# Mutating a minibinder against elongation factor 1-beta

The target is elongation factor 1-beta from an unclassified Candidatus Bathyarchaeota organism.

Target sequence: MGKLFVSMKVFPSDVNIDLEGLKERIKQALPESASMRKIQEEPVAFGLVALILHIVIPEEESGIMDLLEDRIKSVEGVSQVETLAMGRI

Starting binder sequence: GEISYEELRDYFDELEKIVKGLGELRVVVTVFVKRRKEEGSASIKEAIKFAKWLKKEAKGEPEKYRKKLIKVAEKLEKFLEKKLKENN

Modelled complex:
């Protein structure tokens, strides 16, 4: 019954992406077992704004991190996904 | 002043090759280049800021990529500074 807290950084594919729309598409793309806790905006450079995702996943589910990353990478408007940190909670 | 995308294309192509395997730098370069390509032109002053930003950020990269990136960014900056003076 253990859970992992995951922080991920998502880079949009363009400066003109509707960030609120992007956040919603990401939430809808999450695996059923993943729970979005918070999304923060982080300005990067030249108008590009990244999203910092705070997600909880079950520790025992095999392949959940790979699935999570694949789902988020597949969202329209996502250019790159970086996992920043992971921790047991 | 403005400068055409075609005058920047070779610099931008080289930069994209250098950053291809990098994280944040690849994304920023890709997005910056894409916008200027779509617009057909770039602000000379904004492109100078971009070149300077690249030099600053390159210092955080492995030595191999750092040297290549700084070299191209310096060439681009010098080229743009000449263009800025010509537009005065």
């Amino acid at each position: 019954m253990g859970k992992l807290f995951v922080s991920m950084k998502v880079f949009p594919s363009d400066v003109n992406i509707d960030l609120e729309g992007l956040k919603e598409r990401i939430k809808q793309a999450l695996p059923e077992s993943a729970s979005m806790r918070k999304i923060q905006e982080e300005p990067v450079a030249f108008g590009l704004v990244a999203l910092i995702l705070h997600i909880v996943i079950p520790e025992e589910e095999s392949g959940i991190m790979d699935l999570l990353e694949d789902r988020i990478k597949s969202v329209e408007g996502v250019s790159q996904v970086e996992t920043l940190a992971m921790g047991r909670i | 002043g403005e400068i055409s995308y075609e005058e920047l294309r070779d610099y931008f192509d080289e930069l994209e090759k250098i950053v291809k395997g990098l994280g944040e730098l690849r994304v920023v370069v890709t997005v910056f280049v894409k916008r200027r390509k779509e617009e057909g032109s770039a602000s000379i002053k904004e492109a100078i800021k971009f070149a300077k930003w690249l030099k600053k950020e390159a210092k955080g990269e492995p030595e191999k990529y750092r040297k290549k990136l700084i070299k191209v960014a310096e060439k681009l900056e010098k080229f743009l500074e000449k263009k800025l003076k010509e537009n005065n």

All structures and effects on binding described here come from a computational model's view of the interface, not from measurements.

## Design 1: G23V and E24K

With G23V and E24K in the binder's second helix, predicted binding is essentially unchanged. Gly23 only grazes target Gln80 and Glu82, whereas Val23 rests against target Phe11. Lys24 keeps the contacts of Glu24 with target Phe11 and Val44, but the charge reversal removes a salt bridge to target Lys9. The gain and loss may cancel, or both may be minor. The starting sequence remains the current lead.

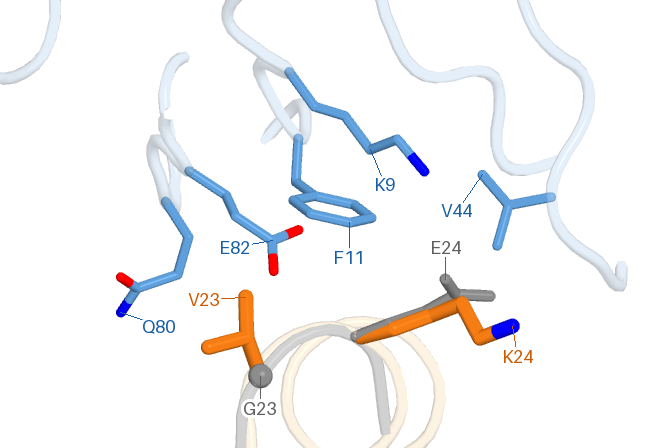
G23V and E24K near target Lys9, Phe11 and Val44, with old side chains in gray, new ones in orange and target residues in blue. In every panel, a dashed line is a polar contact in that particular model; some don't hold up in repeat predictions, and the text doesn't count them.

## Design 2: G23A

G23A makes no clear difference to predicted binding. Alanine generally suits a helix better than glycine, but its methyl group finds no new partner and only skims target Gln80 and Glu82. The mutation is not kept.

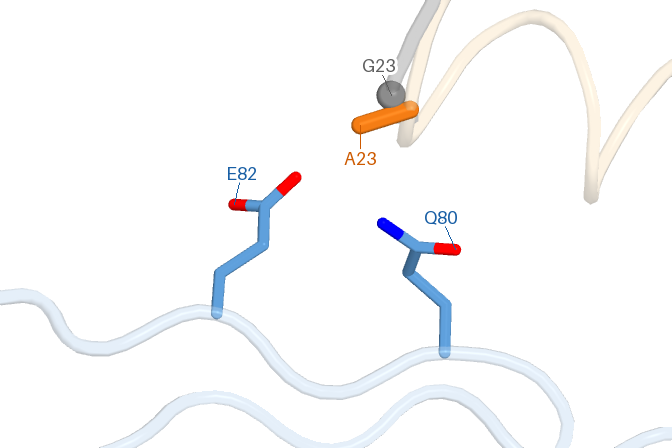
G23A beside target Gln80 and Glu82.

## Design 3: R26H, F32N and R35K

Together, R26H, F32N and R35K make the design far less likely to bind, by the model. In the current lead's second helix, Arg26 hydrogen-bonds to target Gln80, Phe32 lies against target Phe46, and Arg35 touches target Val15. The variant cannot be placed reliably and is dropped. Trading an aromatic ring for a small polar amide is a plausible cause, though the three effects cannot be separated.

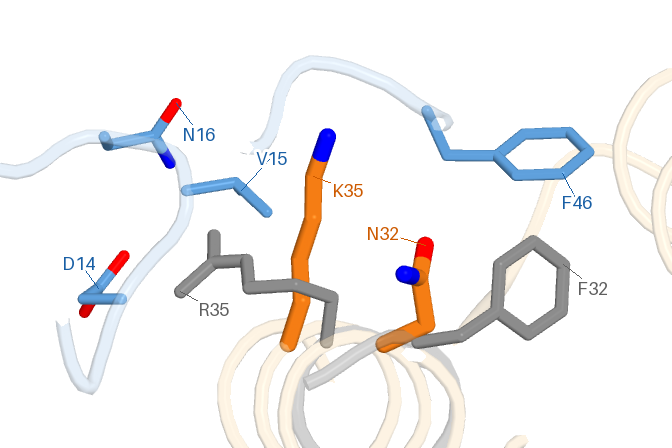
F32N and R35K with target Asp14, Val15, Asn16 and Phe46.

## Design 4: V27A and K56R

The design carrying V27A and K56R is predicted to bind more tightly and becomes the current lead. In the second helix, Ala27 touches target Phe11 and Gln80 as valine does. Position 56, in the third helix, has no lasting target contact with either side chain.

Elsewhere, binder Glu24 gains a backbone hydrogen bond with target Glu82, and binder Val31 reaches target Leu48. Binder Arg26 loses its hydrogen bond to target Gln80, and binder Glu38 no longer sits near the like charge of target Asp14. The smaller alanine may let the helix settle differently, but neither mutation is tested alone.

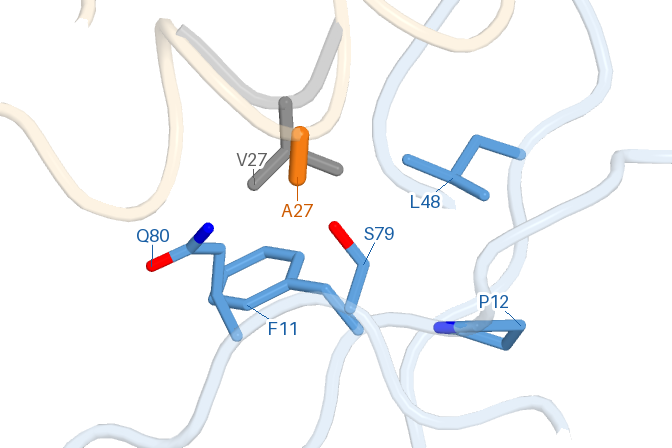
V27A among target Phe11, Leu48 and Gln80.

## Design 5: G23S

G23S is predicted to improve binding and is carried into the current lead. Ser23 lightly brushes target Phe11 and Val81 as well as Gln80 and Glu82. Binder Val28 now meets target Ala45, while the backbone hydrogen bond between binder Glu24 and target Glu82 disappears. A small polar side chain may suit this partly polar patch, although such faint contacts do not fully explain the gain.

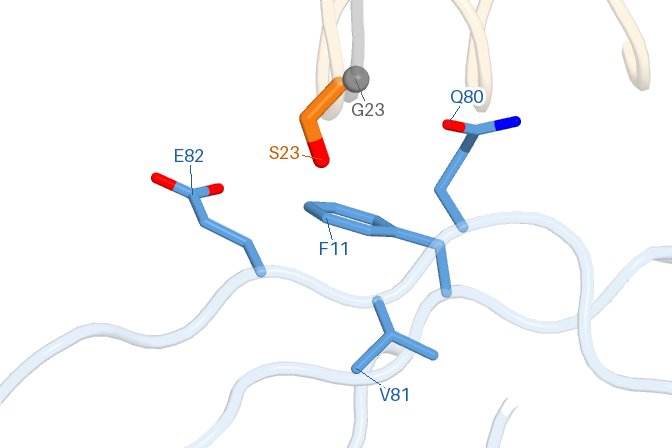
G23S next to target Phe11, Gln80, Val81 and Glu82.

## Design 6: V28M

V28M sharply reduces predicted binding and is discarded. On the second helix, Val28 contacts target Ala45, while Met28 spreads across target Val44, Ala45, Phe46 and Leu48. Binder Lys49 also picks up target Phe46. More contact need not mean a better fit: the longer side chain may crowd a place where the helix has to lie close.

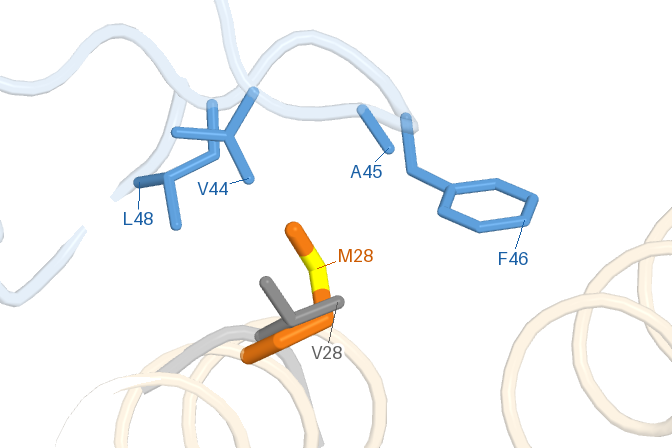
V28M with target Val44, Ala45, Phe46 and Leu48.

## Design 7: F32M

F32M is predicted to destabilize the complex greatly, so Phe32 stays. Methionine still reaches target Phe46, but binder Glu46 loses touch with that ring, and binder Val31 with target Asp14. Hydrophobic character alone seems insufficient here, perhaps because a flat, rigid ring supports target Phe46 better than a flexible chain.

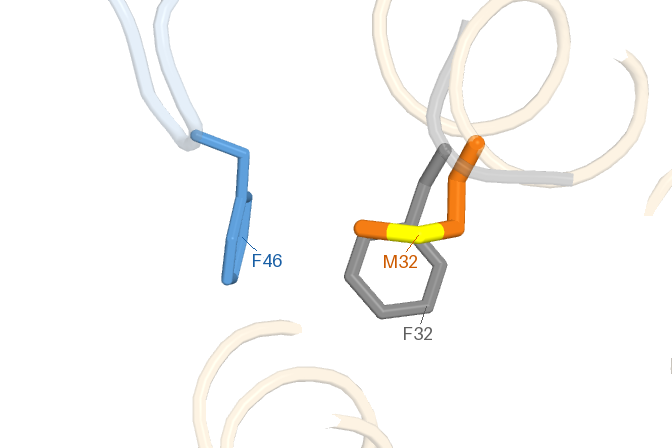
F32M beside target Phe46.

## Design 8: E24L, V31A and F50W

Combining E24L, V31A and F50W is predicted to impair binding severely. In the current lead, Glu24 lies along target Phe11 and Val44, and Val31 touches target Ser13, Asp14, Val15 and Leu48. Phe50, in the binder's third helix, meets target Phe46. Several parts of the interface change at once and no dependable bound arrangement emerges, so no single mutation can be blamed. The set is dropped.

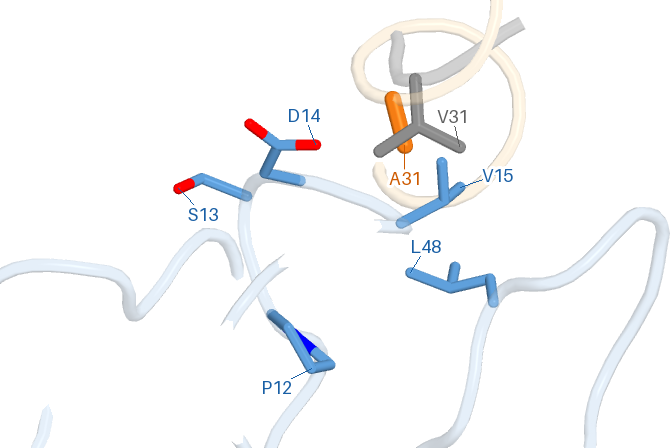
V31A near target Ser13, Asp14, Val15 and Leu48.

## Design 9: K49E

Predicted binding stays about level with K49E, and the current lead stands. Either side chain at this third-helix position makes only glancing contact with target Phe46. Binder Glu46 loses its contact with that ring at no evident cost, suggesting that both this contact and the charge at position 49 are secondary.

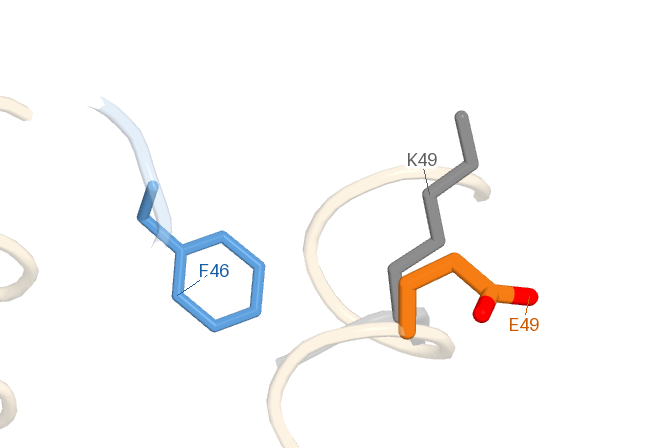
K49E near target Phe46.

## Design 10: L22Q

With L22Q, the design is predicted to bind more weakly and is set aside. Leu22, in a binder loop, just brushes target Gln80, and glutamine has no consistent target contact. Binder Glu24 regains its salt bridge to target Lys9, so the contacts offer little explanation. Leucine may help position the neighboring helix.

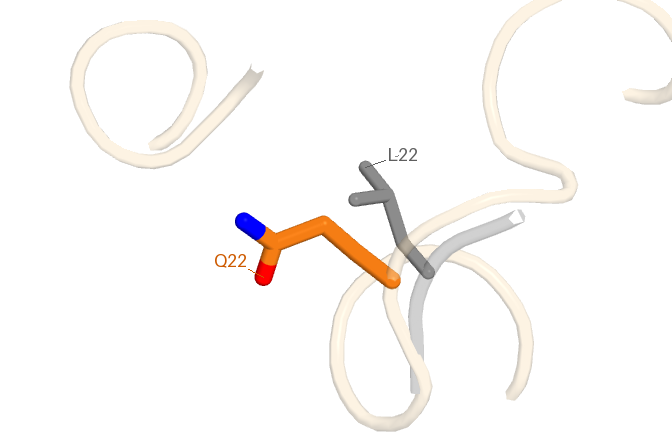
L22Q, with no target residue close enough to be drawn.

## Design 11: V28F and E46K

The model finds binding much less likely with V28F and E46K, and neither is kept. The current lead's Val28 meets target Ala45, and its Glu46, in the third helix, meets target Phe46. The variant's placement is too uncertain to assign contacts. Crowding at position 28 would agree with V28M, although the charge reversal may contribute.

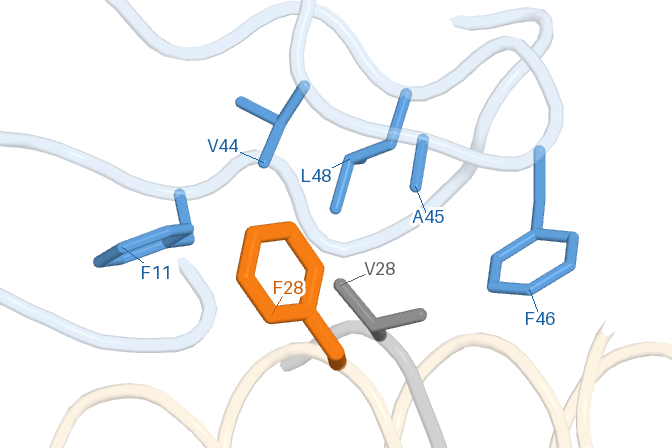
V28F with target Phe11, Val44, Ala45, Phe46 and Leu48.

## Design 12: A27G and F32M

Pairing A27G with F32M greatly reduces predicted binding, and the current lead is retained. There, Ala27 touches target Phe11 and Phe32 touches target Phe46, but the variant has no trustworthy docked structure. F32M is already costly alone. Glycine may add to the damage by removing a methyl contact and loosening the helix.

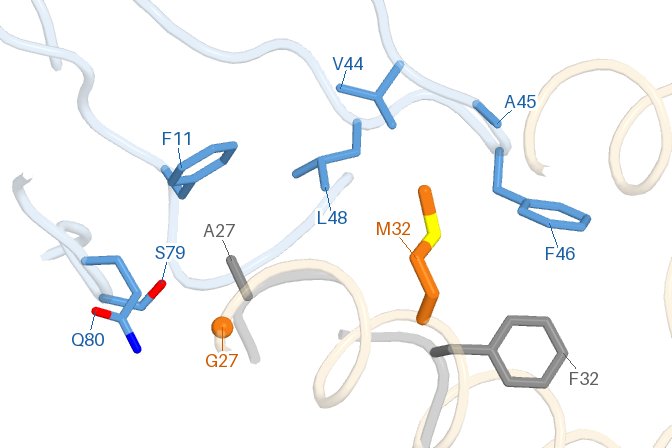
A27G and F32M with target residues including Phe11, Phe46 and Gln80.

## Design 13: E24M and E46W

The combination of E24M and E46W is predicted to bind far more weakly and is not adopted. Binder Met24 keeps the contacts with target Phe11 and Val44, and binder Trp46 keeps the one with target Phe46. These unchanged partners leave the drop unexplained, though replacing two charged residues with hydrophobic ones could be unfavorable if the sites are partly exposed to water.

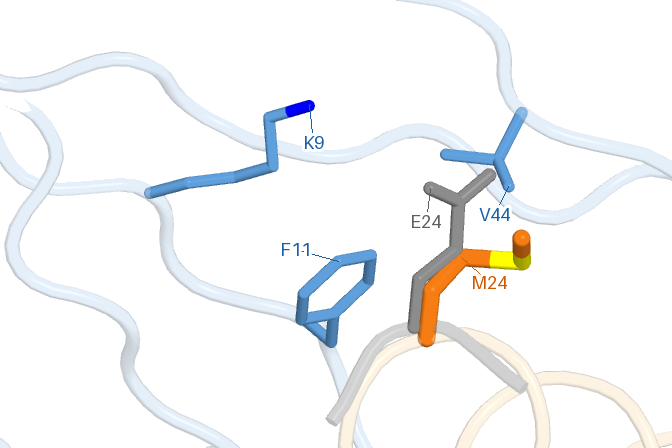
E24M beside target Lys9, Phe11 and Val44.

## Design 14: E24M, A27W and F32W

E24M, A27W and F32W together are predicted to impair binding and are left behind. Binder Met24 and Trp32 keep their predecessors' partners. Binder Trp27 extends beyond target Phe11 to Pro12, Val44, Leu48, Val49 and Ala50, and hydrogen-bonds to the Pro12 backbone.

Binder Ser23 gains a hydrogen bond to target Glu82, and binder Val28 shifts from target Ala45 to Leu48. However, binder Val31 loses target Val15, and binder Lys34 loses its salt bridge to target Asp14. A large ring can apparently fit at position 27, perhaps at the expense of contacts farther along the helix.

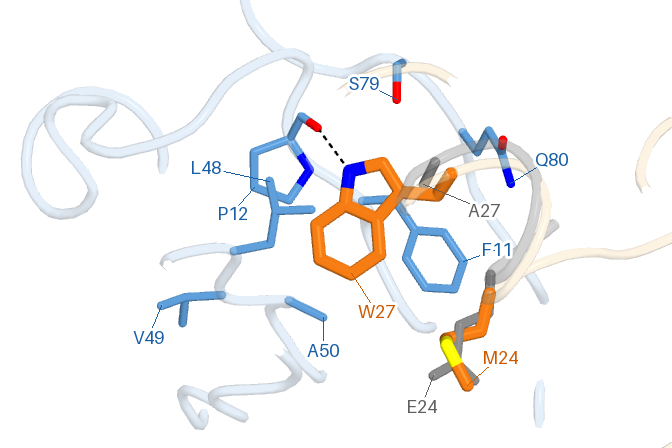
A27W and E24M with target residues including Phe11, Pro12, Leu48, Val49 and Ala50.

## Design 15: A27L and V31Y

Predicted binding falls steeply with A27L and V31Y, so both are discarded. In the current lead, Ala27 faces target Phe11, and Val31 sits against target Leu48 and the loop from Ser13 to Val15. The model cannot settle on a placement for the variant. Enlarging two side chains on one helical face may hold the helix away from the target.

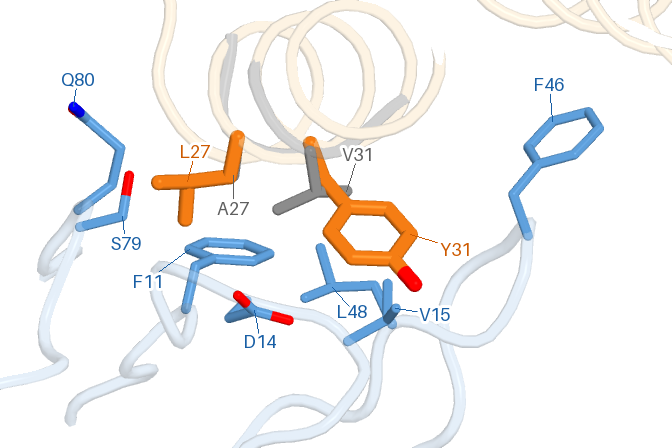
A27L and V31Y laid onto the earlier design's pose, near target Phe11, Asp14, Val15 and Leu48.

## Design 16: F50H

F50H is predicted to destabilize the complex markedly, and Phe50 is retained. Histidine still touches target Phe46, but binder Val31 loses target Asp14 and Leu48, and the salt bridge from binder Lys34 to target Asp14 breaks. The smaller, more polar ring probably supports target Phe46 less well, with effects reaching the second helix.

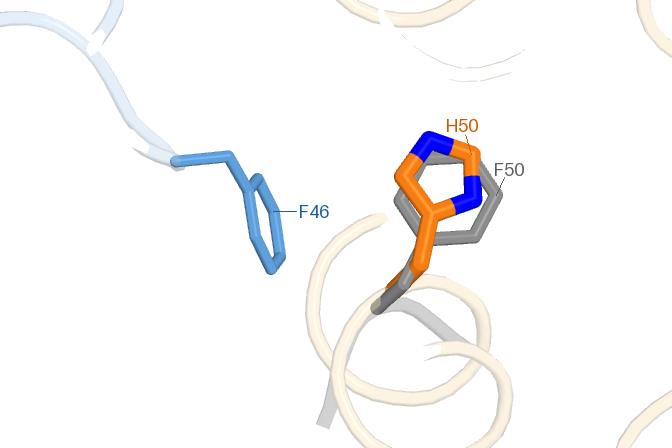
F50H beside target Phe46.

## Design 17: V31A, E38R and E57K

With V31A, E38R and E57K, predicted binding is improved, and all three enter the current lead. Binder Ala31 keeps target Leu48 but gives up Ser13, Asp14 and Val15. Farther along the second helix, Arg38 forms a salt bridge to target Asp14, where Glu38 has no steady partner. Position 57, in the third helix, makes no persistent target contact before or after.

Binder Lys34 trades its salt bridge with target Asp14 for a hydrogen bond to the backbone of target Ser13. Binder Ser23 now hydrogen-bonds to target Glu82, and binder Ala27 touches target Gln80. Better charge pairing and closer seating are plausible reasons, but the gain belongs to the combination. V31A also appears in Design 8, so a mutation cannot be judged from one grouping.

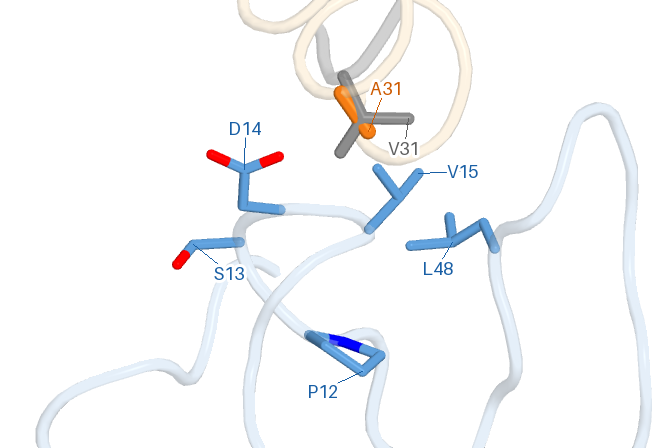
V31A with target Pro12, Ser13, Asp14, Val15 and Leu48.

## Design 18: A27I, V28M and F50M

Introducing A27I, V28M and F50M makes binding far less likely, by the model, and none is kept. In the current lead, Ala27 contacts target Phe11 and Gln80, Val28 skims target Val44, Ala45, Phe46 and Leu48, and Phe50 meets target Phe46. The variant yields no reliable complex. The result agrees with the earlier costs of lengthening residue 28 and replacing Phe50, while the effect of Ile27 remains unknown.

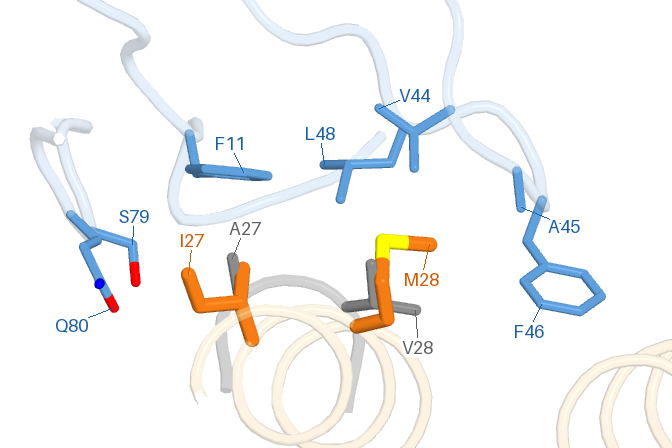
A27I and V28M with target residues including Phe11, Ala45, Phe46 and Gln80.

## The resulting binder

Design 17 is the best overall and is predicted to bind far more tightly than the starting binder. It carries G23S, V27A, V31A, E38R, K56R and E57K.

Final sequence: GEISYEELRDYFDELEKIVKGLSELRAVVTAFVKRRKREGSASIKEAIKFAKWLKRKAKGEPEKYRKKLIKVAEKLEKFLEKKLKENN

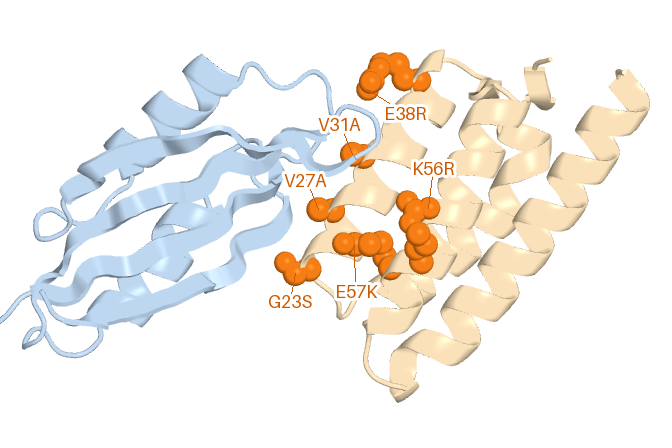
The whole final complex, with the target in pale blue, the binder in pale orange and side chains that differ from the start as orange spheres.

## What this target wants from a binder

The predictions favor aromatic rings around target Phe46, supplied by binder Phe32, Phe50 and Trp53. The phenylalanines have the firmest support, since F32M and F50H are each very costly alone. Trp53, which also touches target Ala45, is never varied.

Facing target Phe11, Ala45 and Leu48, they favor compact hydrophobic side chains on the binder's second helix: Ala27, Val28 and Ala31. Both alanines arrive with other mutations, so their individual value is inferred.

Around this core, the favored design offers polar partners: binder Ser23 for target Glu82, binder Lys34 for the backbone of target Ser13, and a positive binder Arg38 for target Asp14. It also keeps its own Glu24 against target Phe11 and Val44, its Arg26 against target Gln80, and Leu22 in its loop.

The predictions argue against replacing either phenylalanine, enlarging residue 28, adding bulk at 27 and 31 together, or putting glutamine at 22. Extra contacts alone are a poor reason to choose a larger side chain against this surface.